# A nanobody against a Bordetella DUF5666 protein

The target was a DUF5666 domain-containing protein from Bordetella, and the chain used here may represent a single domain of it.

Target sequence: MKKRIAALLLSLAASAAAAQSLSYGVNLGNLEAVRDNNTAETVITGTLANLSNKRIEHAEVEFALYDADGREIGRIRDASDKPLDPGEVWQVRASTPLSIARFTAVHIKAE

Starting nanobody: EVQLVESGGGLVQPGRSLTLSCAASGFTVKGNLLGWYRQAPGKQRELVAAIFGDVTNYADSVKGRFTISRDNAKNSIYLQMNSLRPEDTALYYCAAAMFSRRGKKYWGQGTQVTVSS

The site lay mainly on strands and adjoining loops of the target. Its strands supplied Asn27, Gly29, Thr47, Ala49, Gly87, Glu88, Val89 and Gln91, and its loops added Asn30, Leu51, Ser52, Asn53 and Pro86. Numbering is sequential along each chain and follows no antibody scheme.

All structures and changes in binding described here were predicted by computation, and none was measured. Each step made one swap in the parent sequence, meaning the best nanobody up to that point, and was judged against it.

## Step 1: T56I

Thr56, in the binder's CDR2, only grazed target Leu51. With isoleucine in its place, the design ranked lower. The new side chain found no lasting partner on the target, so the contacts offered little explanation.

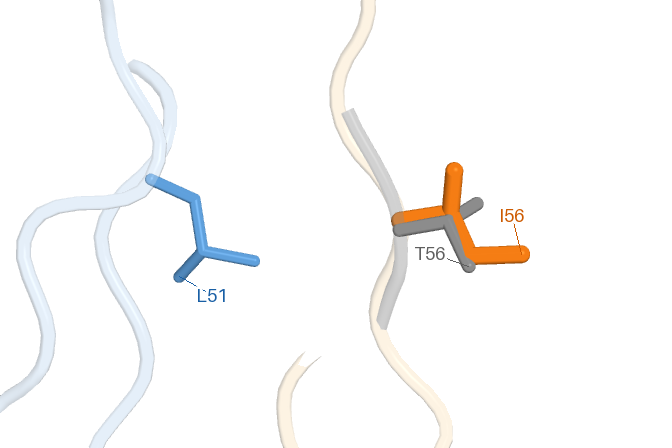
T56I near target Leu51, with the old side chain in gray, the new one in orange and the target in blue. Each close-up shows one of several predicted models, with close polar atoms joined by dashes; the text follows the consensus of the predictions, so the two can differ.

## Step 2: A50V

Ala50 of CDR2 rested its methyl group on target Leu51. The swap to valine was strongly disfavored by the calculation, and no reliable binding geometry emerged. A side chain that branches close to the backbone may have been hard to accommodate against the leucine.

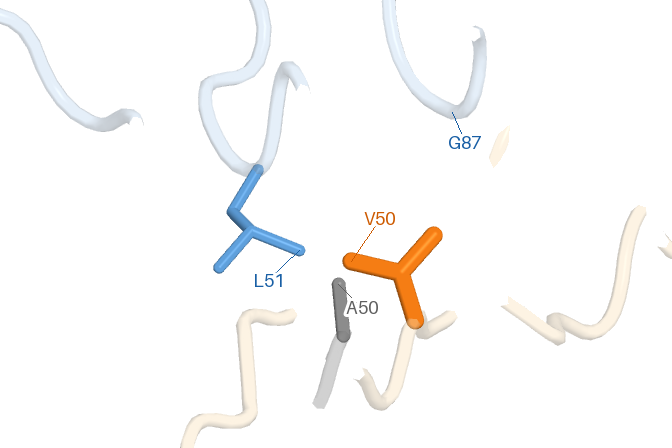
A50V with target Leu51 and Gly87.

## Step 3: F52S

Serine replaced Phe52 of CDR2, which lay across target Asn27, Gly29, Thr47, Ala49 and Leu51 and made a backbone hydrogen bond to Asn27. The variant was inferior by the score. Serine kept that bond and added another to Asn27, but it packed only against Asn27 and Leu51. The extra polar contact apparently could not repay the loss of the ring's broad coverage.

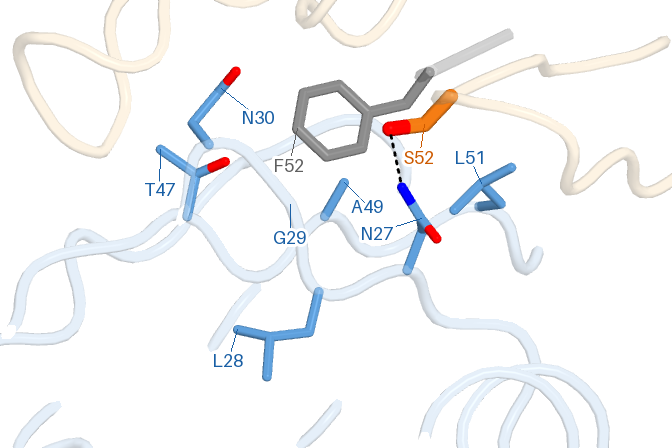
F52S among target Asn27, Gly29, Thr47, Ala49 and Leu51.

## Step 4: F52W

The same binder phenylalanine, spanning the target from Asn27 to Leu51, was exchanged for tryptophan. This design ranked far lower, and its placement on the target was uncertain. Aromatic character alone was evidently insufficient, perhaps because the double ring was too large for the space.

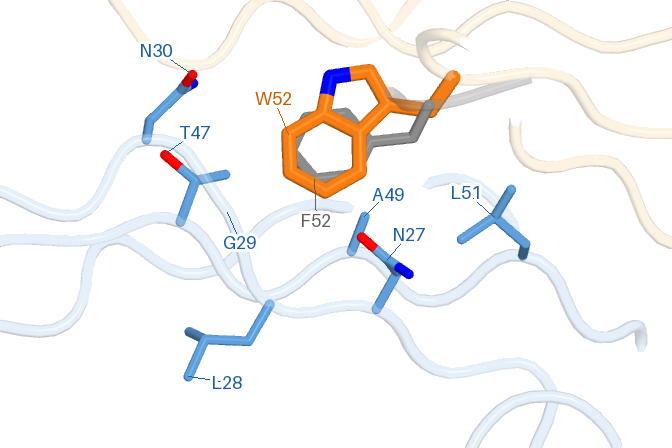
F52W beside target Asn27, Gly29, Thr47, Ala49 and Leu51.

## Step 5: K105H

In CDR3, Lys105 hydrogen-bonded to the backbone of target Pro86 and leaned on Gly87. Histidine at this position was far inferior by the score. The complex could not be modelled with confidence, but a shorter, stiffer and mostly uncharged side chain would plausibly struggle to reach the same carbonyl oxygen.

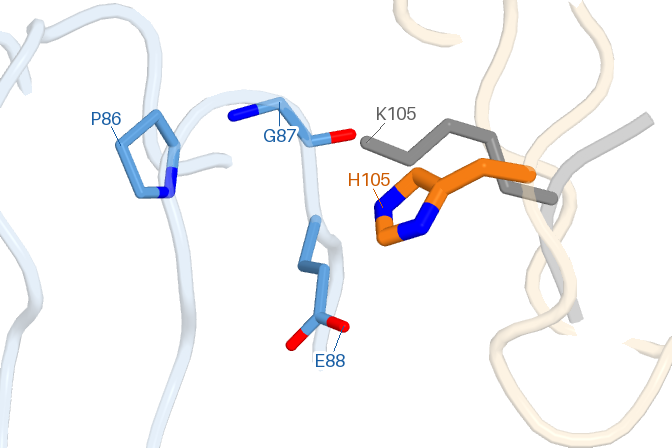
K105H with target Pro86, Gly87 and Glu88.

## Step 6: F99I

Phe99 of CDR3 lay against target Thr47 and Gln91. Its replacement by isoleucine was favored by the calculation and entered the parent sequence. Ile99 touched target Thr47 and Val89 and formed a backbone hydrogen bond to Gln91, while binder Leu47 gained contact with target Pro86. The more compact hydrophobic group may have let the loop settle closer to the target strand.

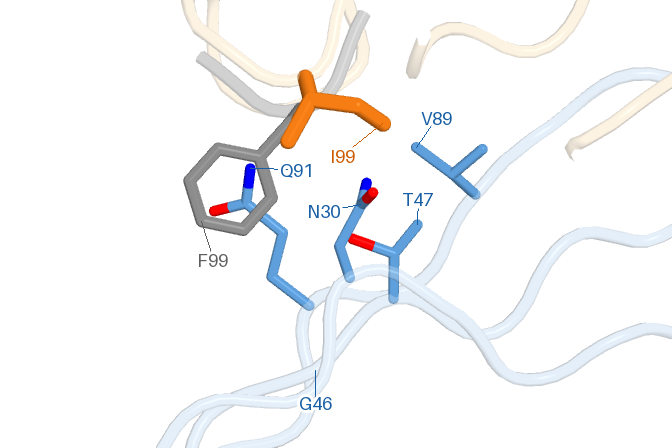
F99I near target Thr47, Val89 and Gln91.

## Step 7: A97F

Phenylalanine was substituted for Ala97, a CDR3 residue in contact with target Val89. The design ranked far below the parent sequence and yielded no trustworthy model of the complex. Where a methyl group already reached the target, there was probably no room for a ring.

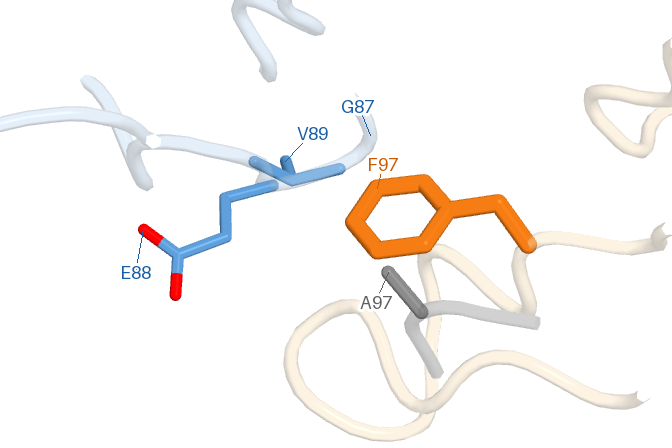
A97F facing target Gly87, Glu88 and Val89.

## Step 8: L33V

Leu33 of CDR1 covered target Ala49, Gly87, Glu88 and Val89. Shortening it to valine left the ranking essentially unchanged, and leucine was retained. Val33 reached only Ala49 and Val89, and binder Ala97 lost its own contact with Val89. However, binder Leu47 and Val55 picked up target Ser52 and Leu51, respectively, which may have balanced the losses.

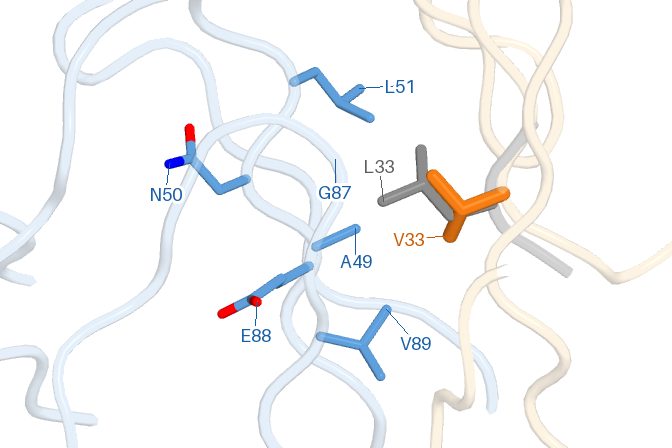
L33V with target Ala49, Gly87, Glu88 and Val89.

## Step 9: V55Y

Val55 of CDR2 sat against target Asn27. The calculation heavily disfavored a swap to tyrosine. The ring still met Asn27, and binder Tyr37 gained a hydrogen bond to the backbone of target Pro86, but binder Phe52 parted from target Gly29. The added bulk may have disturbed the seating of CDR2.

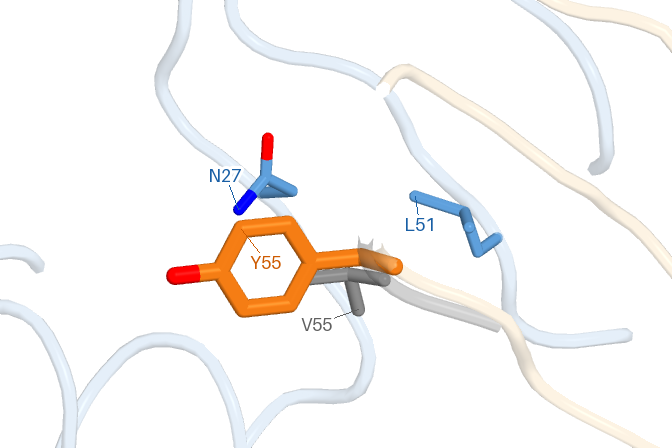
V55Y beside target Asn27 and Leu51.

## Step 10: V55L

Leucine was next put in place of binder Val55, opposite target Asn27. This variant ranked lower. The Asn27 contact survived, and binder Tyr37 again bonded to the backbone of target Pro86. Yet binder Phe52 lost its packing against target Asn27 and Gly29, and binder Leu33 lost target Glu88. Both enlargements at position 55 thus seemed to come at the expense of the nearby phenylalanine.

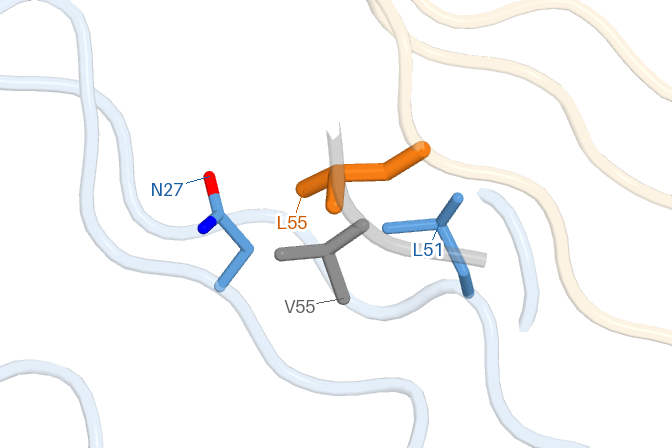
V55L beside target Asn27 and Leu51.

## Step 11: G53N

Gly53 of CDR2, which had no persistent contact with the target, was changed to asparagine. The result was superior by the score and became the parent sequence. The new residue hydrogen-bonded to target Asn30. Amides can both donate and accept such bonds, and the gain probably came from adding a polar contact without giving up an existing one.

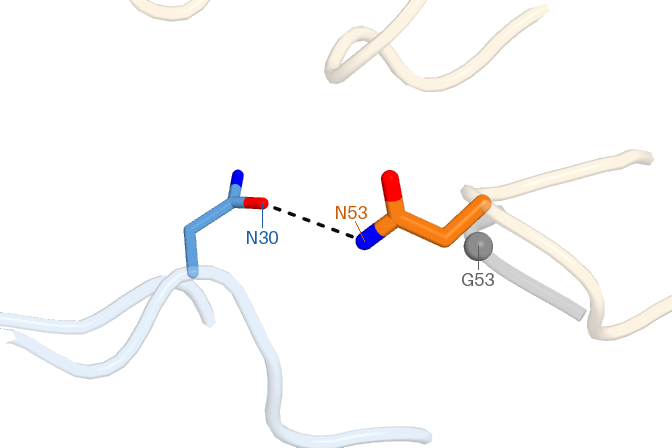
G53N with target Asn30.

## Step 12: N57H

Asn57 of CDR2 both packed against target Leu51 and hydrogen-bonded to its backbone. Histidine in its place was disfavored by the calculation. His57 kept both interactions and also touched target Gly25 and Ser52. Elsewhere, the bond from binder Asn53 to target Asn30 disappeared, as did the contact of binder Lys105 with target Gly87. Fitting the ring in may have cost more at a distance than it gained locally.

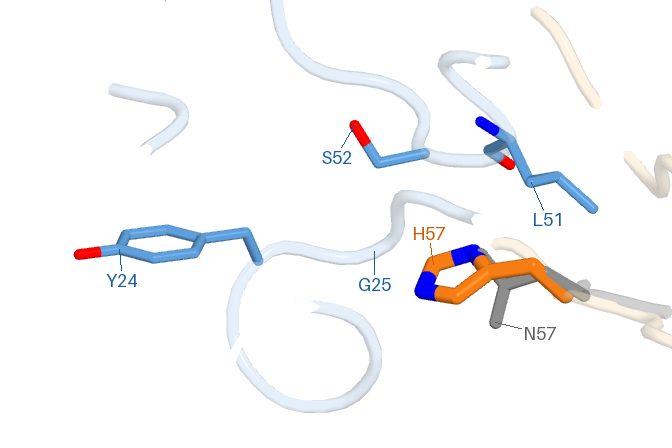
N57H near target Gly25, Leu51 and Ser52.

## Step 13: M98V

Valine replaced Met98, a CDR3 residue that did not consistently touch the target. The design ranked higher, and the swap was carried forward. Val98 made no stable contact either, so the interface did not explain the gain. One possibility is that valine, which prefers an extended backbone, steadied the segment between binder Ala97 and Ile99.

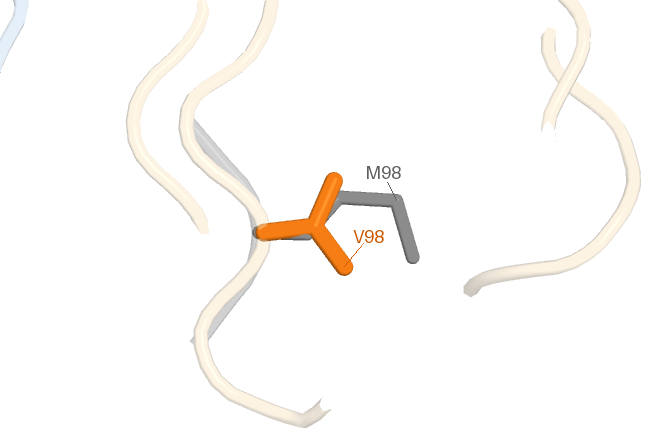
M98V, with no target residue close enough to be shown.

## Step 14: K105S

Binder Lys105, still bonded to the backbone of target Pro86 and resting on Gly87, was cut back to serine. By the score, this variant was inferior. Serine merely brushed target Gly87 and Glu88, and was presumably too short to bond to Pro86. Binder Val55 also lost a contact with target Leu22. A new hydrogen bond from binder Tyr37 to the backbone of target Gly87, and packing of binder Leu47 against target Asn53, did not make up the difference.

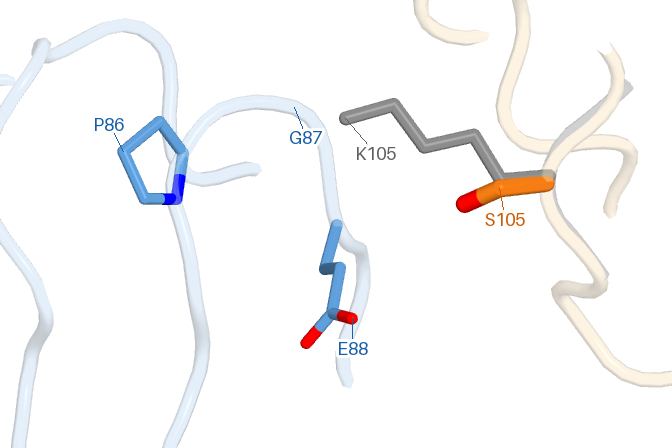
K105S with target Pro86, Gly87 and Glu88.

## Step 15: A50I

Binder Ala50, lying against target Leu51, was enlarged to isoleucine. The design ranked below the parent sequence. Ile50 still touched Leu51, but binder Phe52 lost target Leu51 and Asn30, and binder Leu33 lost target Glu88. In return, binder Leu47 met target Asn53, and binder Ile99 recovered a backbone bond to target Gln91 that the parent sequence lacked. Crowding by a branched side chain was again the likely problem, although size alone could not explain why valine had fared worse in an earlier background.

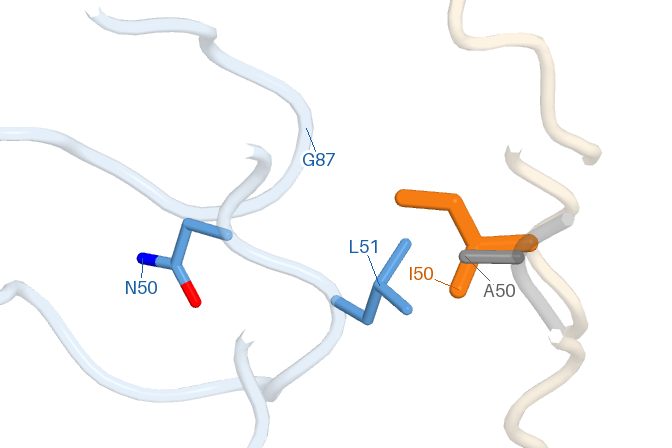
A50I near target Asn50, Leu51 and Gly87.

## Step 16: I99F

Binder Ile99, which at this point touched only target Thr47, was returned to phenylalanine. The calculation disfavored the reversal. The ring lay against target Gln91 and left Thr47. Isoleucine had now outranked phenylalanine in two backgrounds, suggesting that its shape better suited this patch.

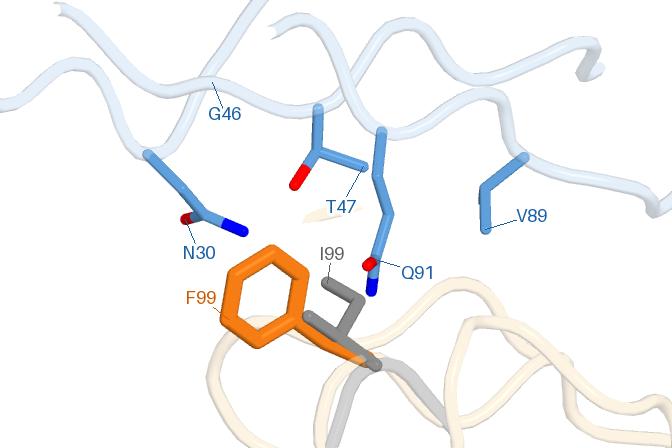
I99F near target Thr47, Val89 and Gln91.

## Step 17: K105R

Arginine took the place of binder Lys105, the partner of target Pro86 and Gly87. The two designs ranked about level, and lysine stayed. Arg105 preserved the bond to the Pro86 backbone and formed a salt bridge with target Glu88, while binder Ile99 gained its backbone bond to target Gln91. Packing against Gly87 was lost, along with that of binder Val55 against target Leu22. Either long, positively charged donor appeared adequate, and the salt bridge brought no evident net benefit.

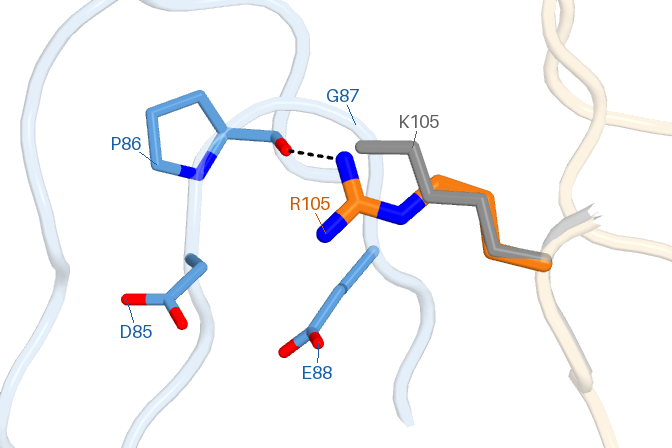
K105R with target Asp85, Pro86, Gly87 and Glu88.

## Step 18: N57I

Binder Asn57, which held target Leu51 through packing and a bond to its backbone, was swapped for isoleucine. The variant ranked much lower. Ile57 still touched Leu51, but the hydrogen bond was gone, and binder Ala50 and Phe52 both lost contact with that leucine. Binder Ile99 did gain the backbone bond to target Gln91. The polar link from position 57 probably helped to align CDR2 around Leu51, a role that a hydrocarbon side chain could not fill.

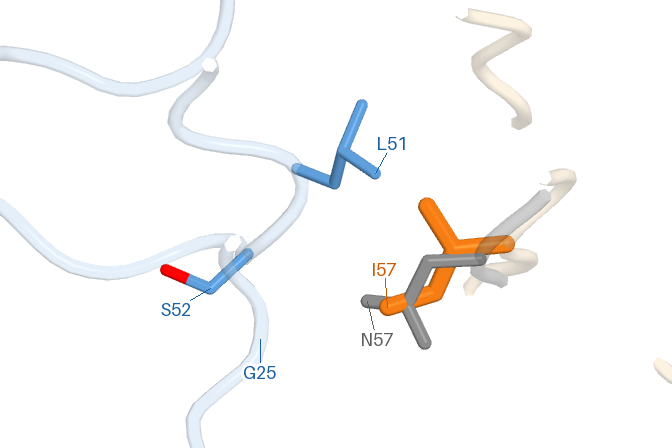
N57I near target Gly25, Leu51 and Ser52.

## The final design and what the target wanted

The best design carried F99I, G53N and M98V. It ranked far higher than the starting nanobody, and its interface was predicted with confidence.

Final sequence: EVQLVESGGGLVQPGRSLTLSCAASGFTVKGNLLGWYRQAPGKQRELVAAIFNDVTNYADSVKGRFTISRDNAKNSIYLQMNSLRPEDTALYYCAAAVISRRGKKYWGQGTQVTVSS

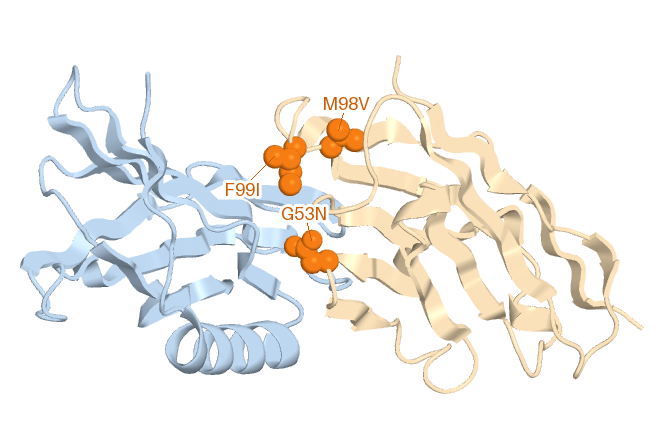
The final complex, with the target in pale blue, the binder in pale orange and the side chains changed by F99I, G53N and M98V as orange spheres.

Much of the predicted interface rested on CDR2. The predictions favored a phenylalanine at binder position 52, spread over the target from Asn27 to Leu51, with a small alanine at 50 and a compact valine at 55. They also favored two asparagines, one at 57 bonding to the backbone of target Leu51 and one at 53 bonding to target Asn30.

In CDR3, the preferred residues were alanine at 97 against target Val89, isoleucine at 99 against target Thr47, and valine between them despite its lack of steady contact. Position 105 called for a long, positively charged donor, lysine or arginine, able to reach the backbone of target Pro86. In CDR1, position 33 accepted leucine or valine over target Ala49 and Val89. Binder Gly31 and the framework residue Leu47 also made contacts but were never varied.

The predictions argued against extra bulk at binder positions 50, 55 and 97, serine or tryptophan at 52, isoleucine at 56, histidine or isoleucine at 57, and shorter side chains at 105. Several disfavored swaps gained a contact while losing others, so a new interaction was best judged together with what it displaced.